Designing a minibinder against a putative acyltransferase

The target was a putative acyltransferase from Gammaproteobacteria, and the sequence used may be just one domain of it. The site consisted of a beta strand and the helices and loops around it, a surface with both hydrophobic and charged side chains.

Target sequence: MDTILELNEQFVKVLSPMDKSKLVRLIEMSAISVVIEEDDRIAGFLLAFTQGVKYESINYEWFNENYDSFLYIDRIVVSDQFQGKGVASTLYKLALNWATERSLLRVVAEIDVMPPNEPSLLFHQKMGFKEIELLTHNENKKVSLQELTIS

Starting minibinder, 81 residues: QNFFDDDDYEAFFNIIFFFAANEIKGLIEAIRFTQKQIRRAKKFLKKAKSKKDRRRLKKFIKRLKRYLKRYIKLLLEALSQ

The two are predicted to dock like this:
């Protein structure tokens, strides 16, 4: 595990010991985790999980209960400084290629619809994702579960 | 298909993979991808005209080579089991 932290020197430098511990656990559970940087600055990152992991998320659990083969995109984060420079698209292409090389059947994600997240909805639509389910978690939270089938 | 067919902005991106240290398949993929990035960066370095861009590309390539060495070391350790 310390080797993973050494590979992301910049990411570790900005973390407290507590946040570092949480990140390490998430990376250990992940099938793929990627950071993009430019000139020693973090531009964005991705965390994704395959089926069969003990990840405590209602959305992940829905996919894990309903599909045998998938890559779940837990988060893609793009630094404000790097918006509009293809960071999110690059991260998704990396994840899609990773899933394709492992013969996974689909890439899946959840997108907030309440509260609304229109940039994410439009991005996923442009990437070819299709909604497969709407989940209401409580009176203030609704998410669109979406899938991109790997041919 | 080629991750680097998009905009020129990707020429300066360092892509850092976090795999479980003992996953041989993931390490092989990280090595292959880093080698591809180095080849692409060297191609851009040959075409770069400004001293600033050349310096950035040389620094970028040096950093990629450092990560490549780390991945290879981890792979060799994993294979020695």
């Amino acid at each position: 595990m310390d080797t993973i932290l050494e590979l992301n020197e910049q990411f570790v430098k900005v973390l407290s010991p507590m946040d570092k511990s949480k990140l390490v656990r998430l990376i250990e559970m992940s099938a793929i985790s990627v950071v993009i940087e430019e000139d020693d600055r973090i531009a964005g990152f991705l965390l994704a999980f395959t089926q069969g992991v003990k990840y405590e998320s209602i959305n992940y659990e829905w996919f894990n209960e309903n599909y045998d083969s998938f890559l779940y995109i837990d988060r893609i984060v793009v630094s404000d400084q790097f918006q509009g420079k293809g960071v999110a698209s690059t991260l998704y292409k990396l994840a899609l290629n990773w899933a394709t090389e492992r013969s996974l059947l689909r890439v899946v994600a959840e997108i907030d619809v309440m509260p609304p997240n229109e940039p994410s909805l439009l991005f996923h639509q442009k990437m070819g994702f299709k909604e497969i389910e709407l989940l209401t978690h409580n009176e203030n939270k609704k998410v669109s579960l979406q899938e991109l089938t790997i041919s | 298909q080629n991750f680097f067919d998009d905009d020129d902005y990707e020429a300066f991106f360092n892509i850092i993979f976090f795999f479980a240290a003992n996953e041989i398949k993931g390490l092989i993929e990280a090595i292959r991808f880093t080698q591809k990035q180095i080849r692409r960066a060297k191609k851009f370095l040959k075409k770069a005209k400004s001293k600033k861009d050349r310096r950035r590309l040389k620094k970028f390539i040096k950093r990629l080579k450092r990560y490549l060495k780390r991945y290879i070391k981890l792979l060799l350790e994993a294979l020695s089991q």

All structures and binding changes described here were computed, and none was observed experimentally. The starting design had no reliable placement on the target. Each variant was made from the best design so far and compared with it, and all changes were to the binder.

Variant 1. N2D+A21P was predicted to be deleterious, so the starting design stayed. Both positions lay in loops, where aspartate added a negative charge and proline restricted the backbone. Neither design docked convincingly, so there were no contacts to explain the difference.

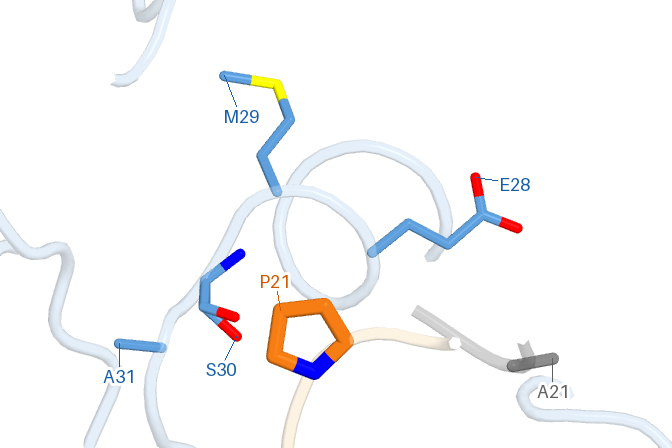
A21P near target E28, M29, S30 and A31, with the old binder laid onto the new pose; in the close-ups, the old side chain is gray, the new one orange and the target's residues blue. In every panel, a dashed line is a polar contact in that particular model; a bond that most other predictions lack is treated as absent in the text.

Variant 2. E10N+R63K gave a much higher predicted affinity, and both changes were carried forward. The binder now had a defined placement. K63, in its second helix, formed salt bridges with target E37 and D40, while loop residue N10 only grazed target E38. Removing a negative charge near this acidic stretch may have eased repulsion, and lysine may have fitted better than arginine, but the two effects could not be separated.

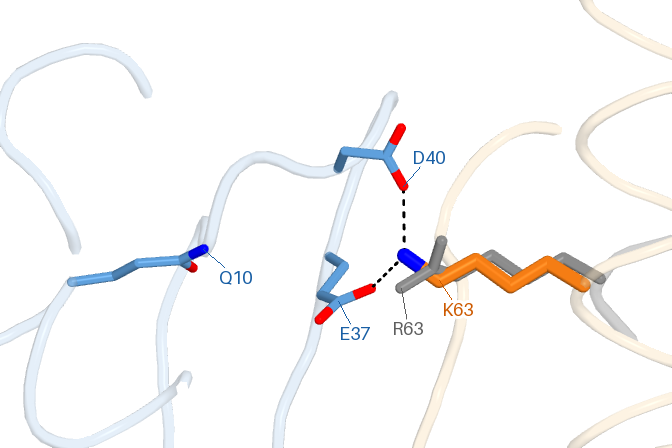
R63K with target Q10, E37 and D40.

Variant 3. F13Y+R56Q was far less likely to bind, by the model, and was dropped. Binder F13 had packed from a loop against target I36 and V87, and R56 in the second helix had made salt bridges to target E38 and D39. The variant had no dependable placement. A hydroxyl in a hydrophobic contact, the loss of a complementary charge, or both could have been responsible.

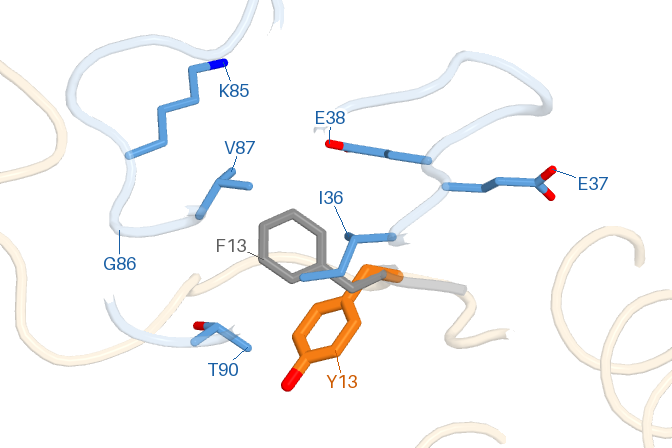
F13Y among target residues including I36, E38, V87 and T90.

Variant 4. F3I+F18Y lowered predicted affinity and was not kept. In the binder's N-terminal loop, I3 still touched target K93 and L94 but traded N97 for T90. On the binder strand, Y18 kept the backbone pairing with target S33, but left target T3, I4 and I27 for L7 and N8, hydrogen bonding to the L7 backbone. Elsewhere, binder F19 lost target W98 and binder A20 lost its backbone bond to target A31. Such losses may have outweighed the new contacts.

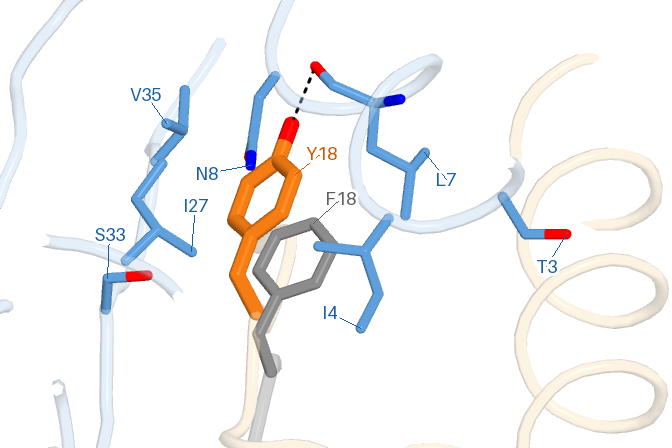
F18Y with target residues including L7, N8, I27 and S33.

Variant 5. N14Q+I15K was predicted to be strongly deleterious and was discarded. On the binder strand, N14 had paired through its backbone with target E37, and I15 had rested on target L94. Afterwards the model could not place the binder with confidence. Putting a charged lysine into a hydrophobic contact was a plausible cause, although the glutamine was not tested alone.

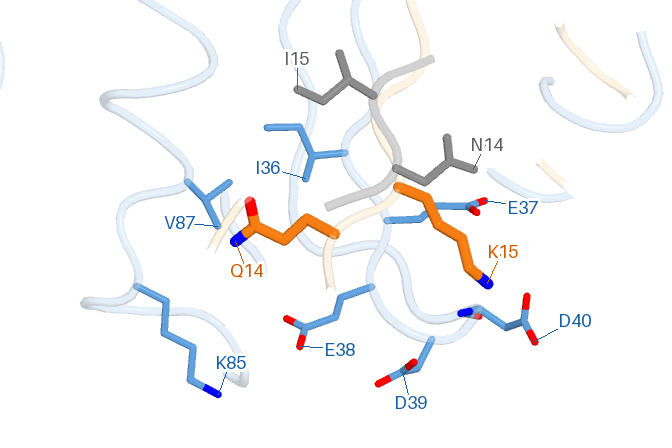
N14Q+I15K laid onto the earlier design's pose, near target I36 to D40, K85 and V87.

Variant 6. With F17N+K59L, predicted affinity was much lower, and variant 2 remained the best design so far. Binder strand residue F17 had covered target V34 and L94, while K59 in the second helix had paired with target D40. No clear binding mode survived. Asparagine offered little hydrophobic surface and leucine could not form a salt bridge, so either change could have hurt.

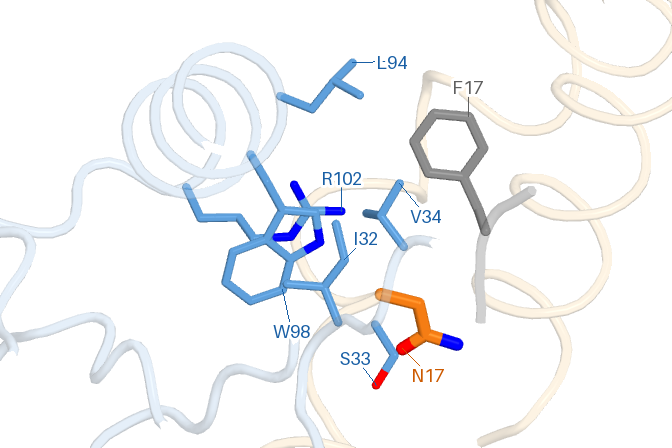
F17N laid onto the earlier design's pose, with target residues including V34, L94 and W98.

Variant 7. F18H+E29D was predicted to be beneficial and became the best design so far. Binder H18 kept the backbone bond to target S33 and packed against target I4 and I27, a narrower footprint than that of phenylalanine. In the binder's first helix, D29 lost the salt bridge to target R102 and stayed near the like charge of target E101, but binder K25 gained a salt bridge to E101. A smaller, more polar ring may have suited position 18, though the contacts did not clearly account for the gain.

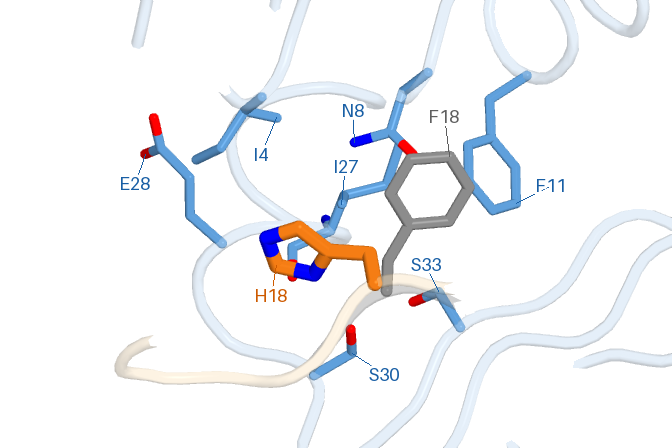
F18H with target residues including I4, I27 and S33.

Variant 8. Y9F+Y67A was less likely to bind, by the model, and was set aside. Binder loop residue Y9 had brushed target E38, K85, G86 and T90, and Y67 in the second helix had lightly touched target L7. Neither replacement held a steady contact. Such faint contacts explained little, and the tyrosines may instead have supported the binder's own shape.

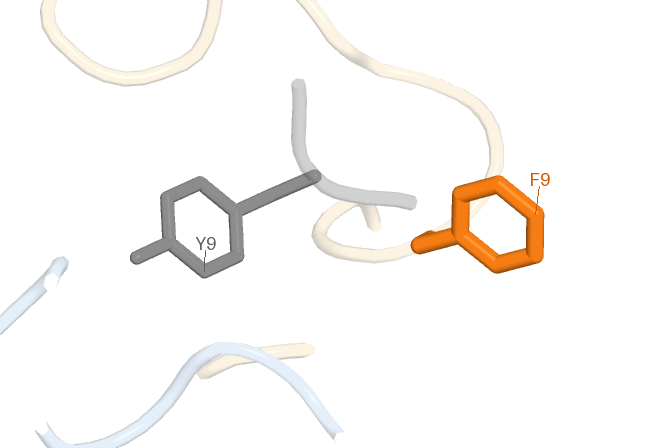
Y9F with the old binder laid onto the new pose and no target residue close enough to draw.

Variant 9. F3Y+K25A sharply lowered predicted affinity and was rejected. Binder position 3 exchanged its packing on target L94 for a backbone hydrogen bond to target K93. Alanine removed the packing of binder K25 on target E101 and R102, along with its salt bridge to E101. Binder A20 and E23 also lost hydrogen bonds to target S30 and W98, respectively, suggesting that this end of the interface had loosened.

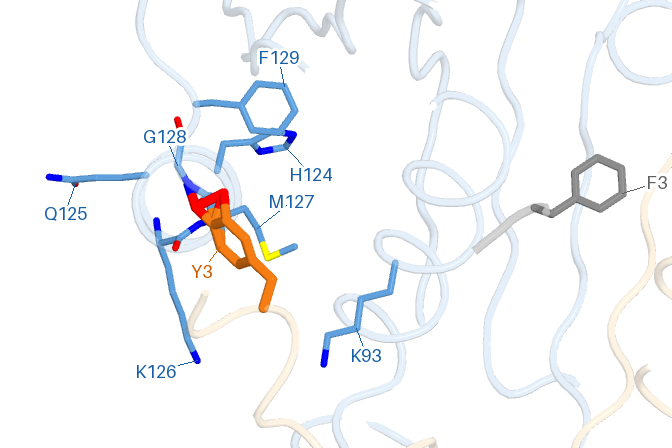
F3Y with the old binder laid onto the new pose, near target K93 and H124 to F129.

Variant 10. F3M+Y9W was far less likely to bind, by the model, and was not carried forward. Binder F3 had lain against target L94, whereas Y9 had made only glancing contacts. The variant no longer docked reliably. Losing the ring at position 3 or crowding the loop with tryptophan might have mattered, but the old contacts did not explain so large a drop.

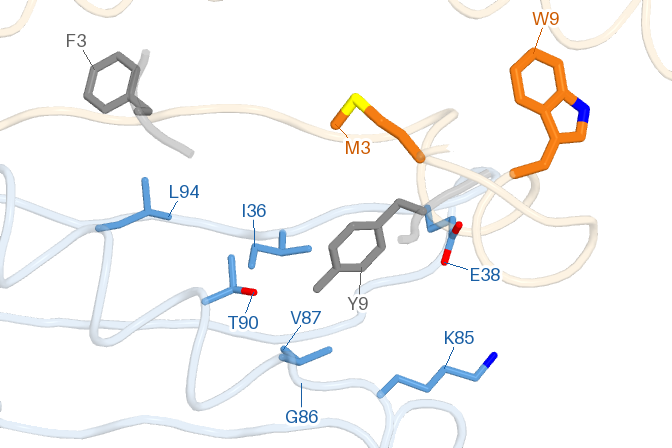
F3M+Y9W laid onto the earlier design's pose, with target residues including E38, K85, T90 and L94.

Variant 11. For E23R+L74I, the prediction was strongly deleterious, and the pair was dropped. Binder loop residue E23 had made a hydrogen bond to target W98 and a salt bridge to target R102, while L74 in the second helix had touched target T3. The variant's placement was uncertain. Reversing the charge probably turned attraction to R102 into repulsion, though beta-branched isoleucine may also have strained the helix.

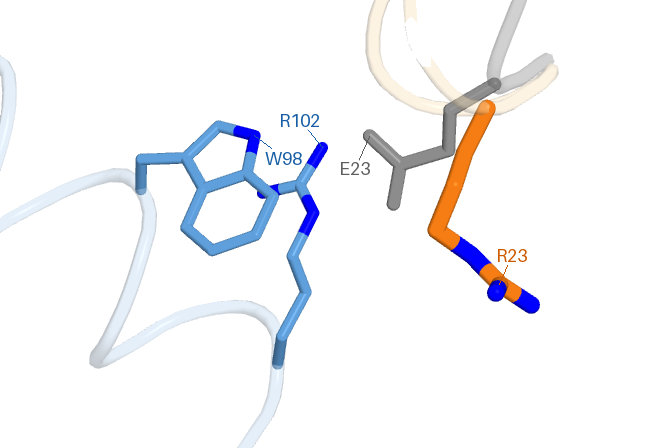
E23R laid onto the earlier design's pose, beside target W98 and R102.

Variant 12. F19K+L74F had a far lower predicted affinity, leaving variant 7 as the best design so far. Binder strand residue F19 had nestled against target I32 and W98, and binder L74 against target T3. No trustworthy complex emerged after the changes. Lysine was probably a poor substitute for a ring on that hydrophobic surface, with an unknown contribution from the extra bulk at position 74.

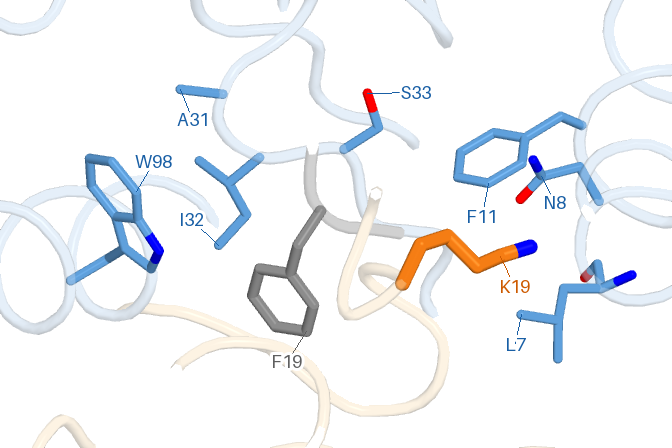
F19K laid onto the earlier design's pose, with target residues including A31, I32, S33 and W98.

Variant 13. F4L+N14L raised predicted affinity, and both changes were kept. Binder loop residue L4 reached target K93 as well as L94, which phenylalanine had already touched. Binder L14 retained the backbone bond to target E37 and added packing against it. Leucine can lie along the nonpolar stem of a lysine or glutamate, which may have helped at either position.

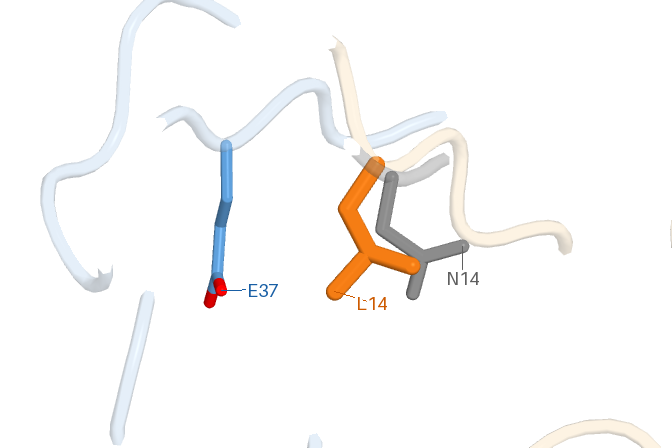
N14L beside target E37.

Variant 14. F3W+K63H was predicted to be about neutral, so variant 13 stayed. Binder W3 preserved the packing on target L94 and W98 and the backbone bond to target N97, and it also reached target I32. Binder H63 replaced the salt bridges to target E37 and D40 with a hydrogen bond to D40. Better packing may have offset weaker charge pairing, or neither change may have mattered much.

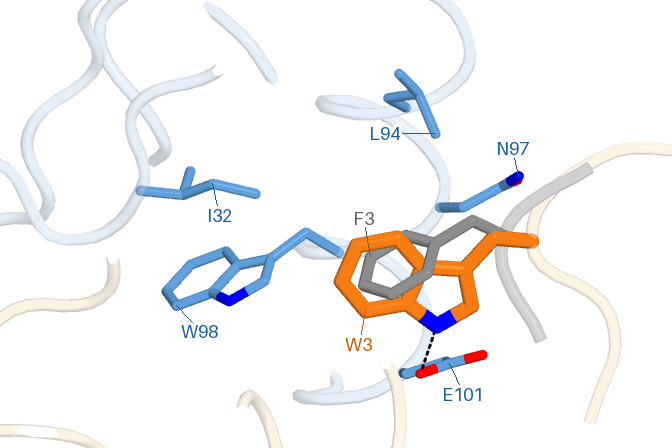
F3W with target I32, L94, N97, W98 and E101.

Variant 15. L14M+F19L made binding much less likely, by the model, and was discarded. Binder M14 kept its backbone bond to target E37 but no longer packed against it, and L19 lost the hold that phenylalanine had on target I32 and W98. Binder F17 also left target L94, and binder A20 lost its backbone bonds to target S30 and A31. Together with variant 12, this suggested that position 19 needed a large ring to anchor the end of the strand, although neither variant isolated it.

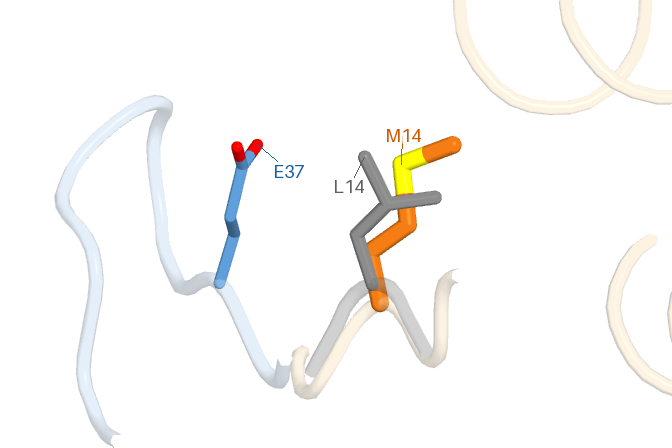
L14M beside target E37.

Variant 16. D8E+F13D was predicted to be highly deleterious and was not kept. Binder loop residue D8 had only skimmed target T90 and K93, whereas F13 had sat on target I36 and V87. The model found no convincing placement for the variant. Aspartate at position 13 was the likelier cause, since it removed hydrophobic packing and brought a negative charge near the target's acidic stretch.

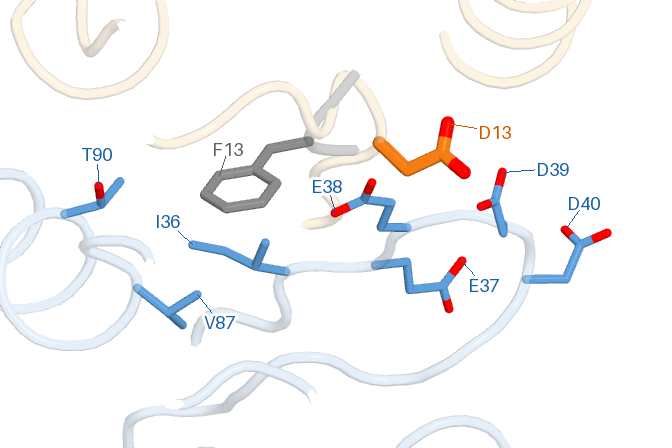
F13D laid onto the earlier design's pose, near target I36 to D40, V87 and T90.

Variant 17. With D8N+H18F, predicted affinity was much lower, and the pair was rejected. Binder N8 lost the faint contacts with target T90 and K93. Binder H18 had packed on target I27 and hydrogen bonded to the backbones of I27 and S33, but F18 merely grazed S33. The binder shifted, and its F3 and L4 lost contacts with the target helix carrying K93, L94 and N97. As in variant 7, the design with histidine fared better, perhaps because that ring can hydrogen bond, but a second change was present both times.

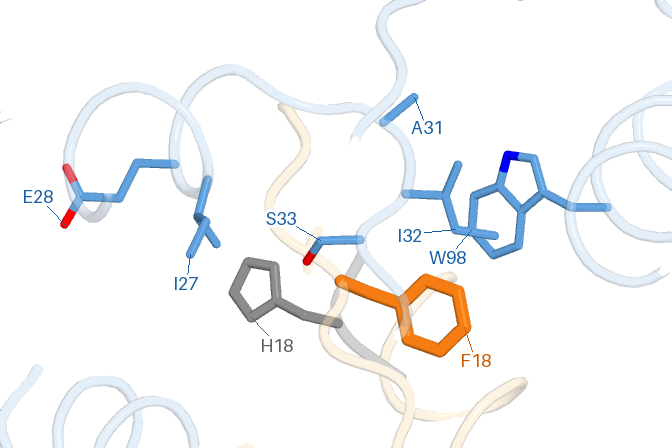
H18F with target residues including I27, E28, I32 and S33.

The best design overall was variant 13, which carried F4L+E10N+N14L+F18H+E29D+R63K. Its predicted affinity was far higher than that of the start, and its interface was modelled with confidence.

Final sequence: QNFLDDDDYNAFFLIIFHFAANEIKGLIDAIRFTQKQIRRAKKFLKKAKSKKDRRRLKKFIKKLKRYLKRYIKLLLEALSQ

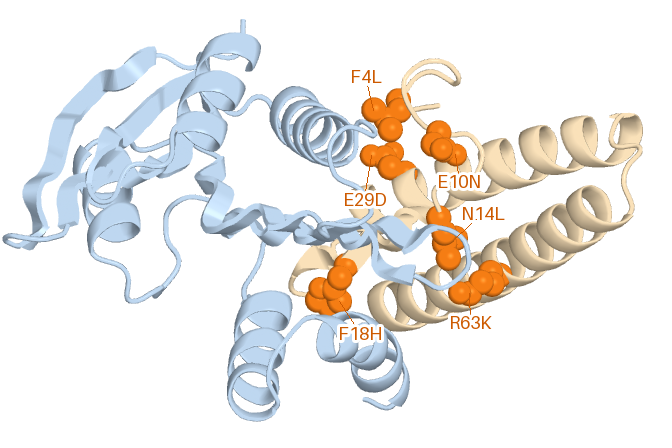
The final complex, with the target pale blue, the binder pale orange and the side chains that differ from the start as orange spheres.

For this target, the predictions favored a binder strand paired with the target's strand, with backbone hydrogen bonds from binder positions 14, 16, 18 and 20 to target E37, V35, S33 and S30/A31. Leucine at 14 and histidine at 18 featured in the best combination. Hydrophobic side chains surrounded this pairing: binder F13 on target I36 and V87, binder L4, I15 and F17 on target L94, and binder F19 on target I32 and W98. Phenylalanine or tryptophan at binder position 3 covered target L94 and W98.

Around that core, the predictions favored complementary charges. Binder R56, K59 and K63 faced the acidic run from target E37 to D40, binder R70 met target E6, and binder E23 and K25 paired with target R102 and E101, respectively. Because changes always came in pairs, preferences at single positions remained inferences. The things to avoid, by the model, were polar or charged residues at binder positions 13, 15, 17 and 19, a smaller aliphatic residue at 19, phenylalanine or tyrosine at 18, and removing or reversing the charges at 23, 25, 56 and 59.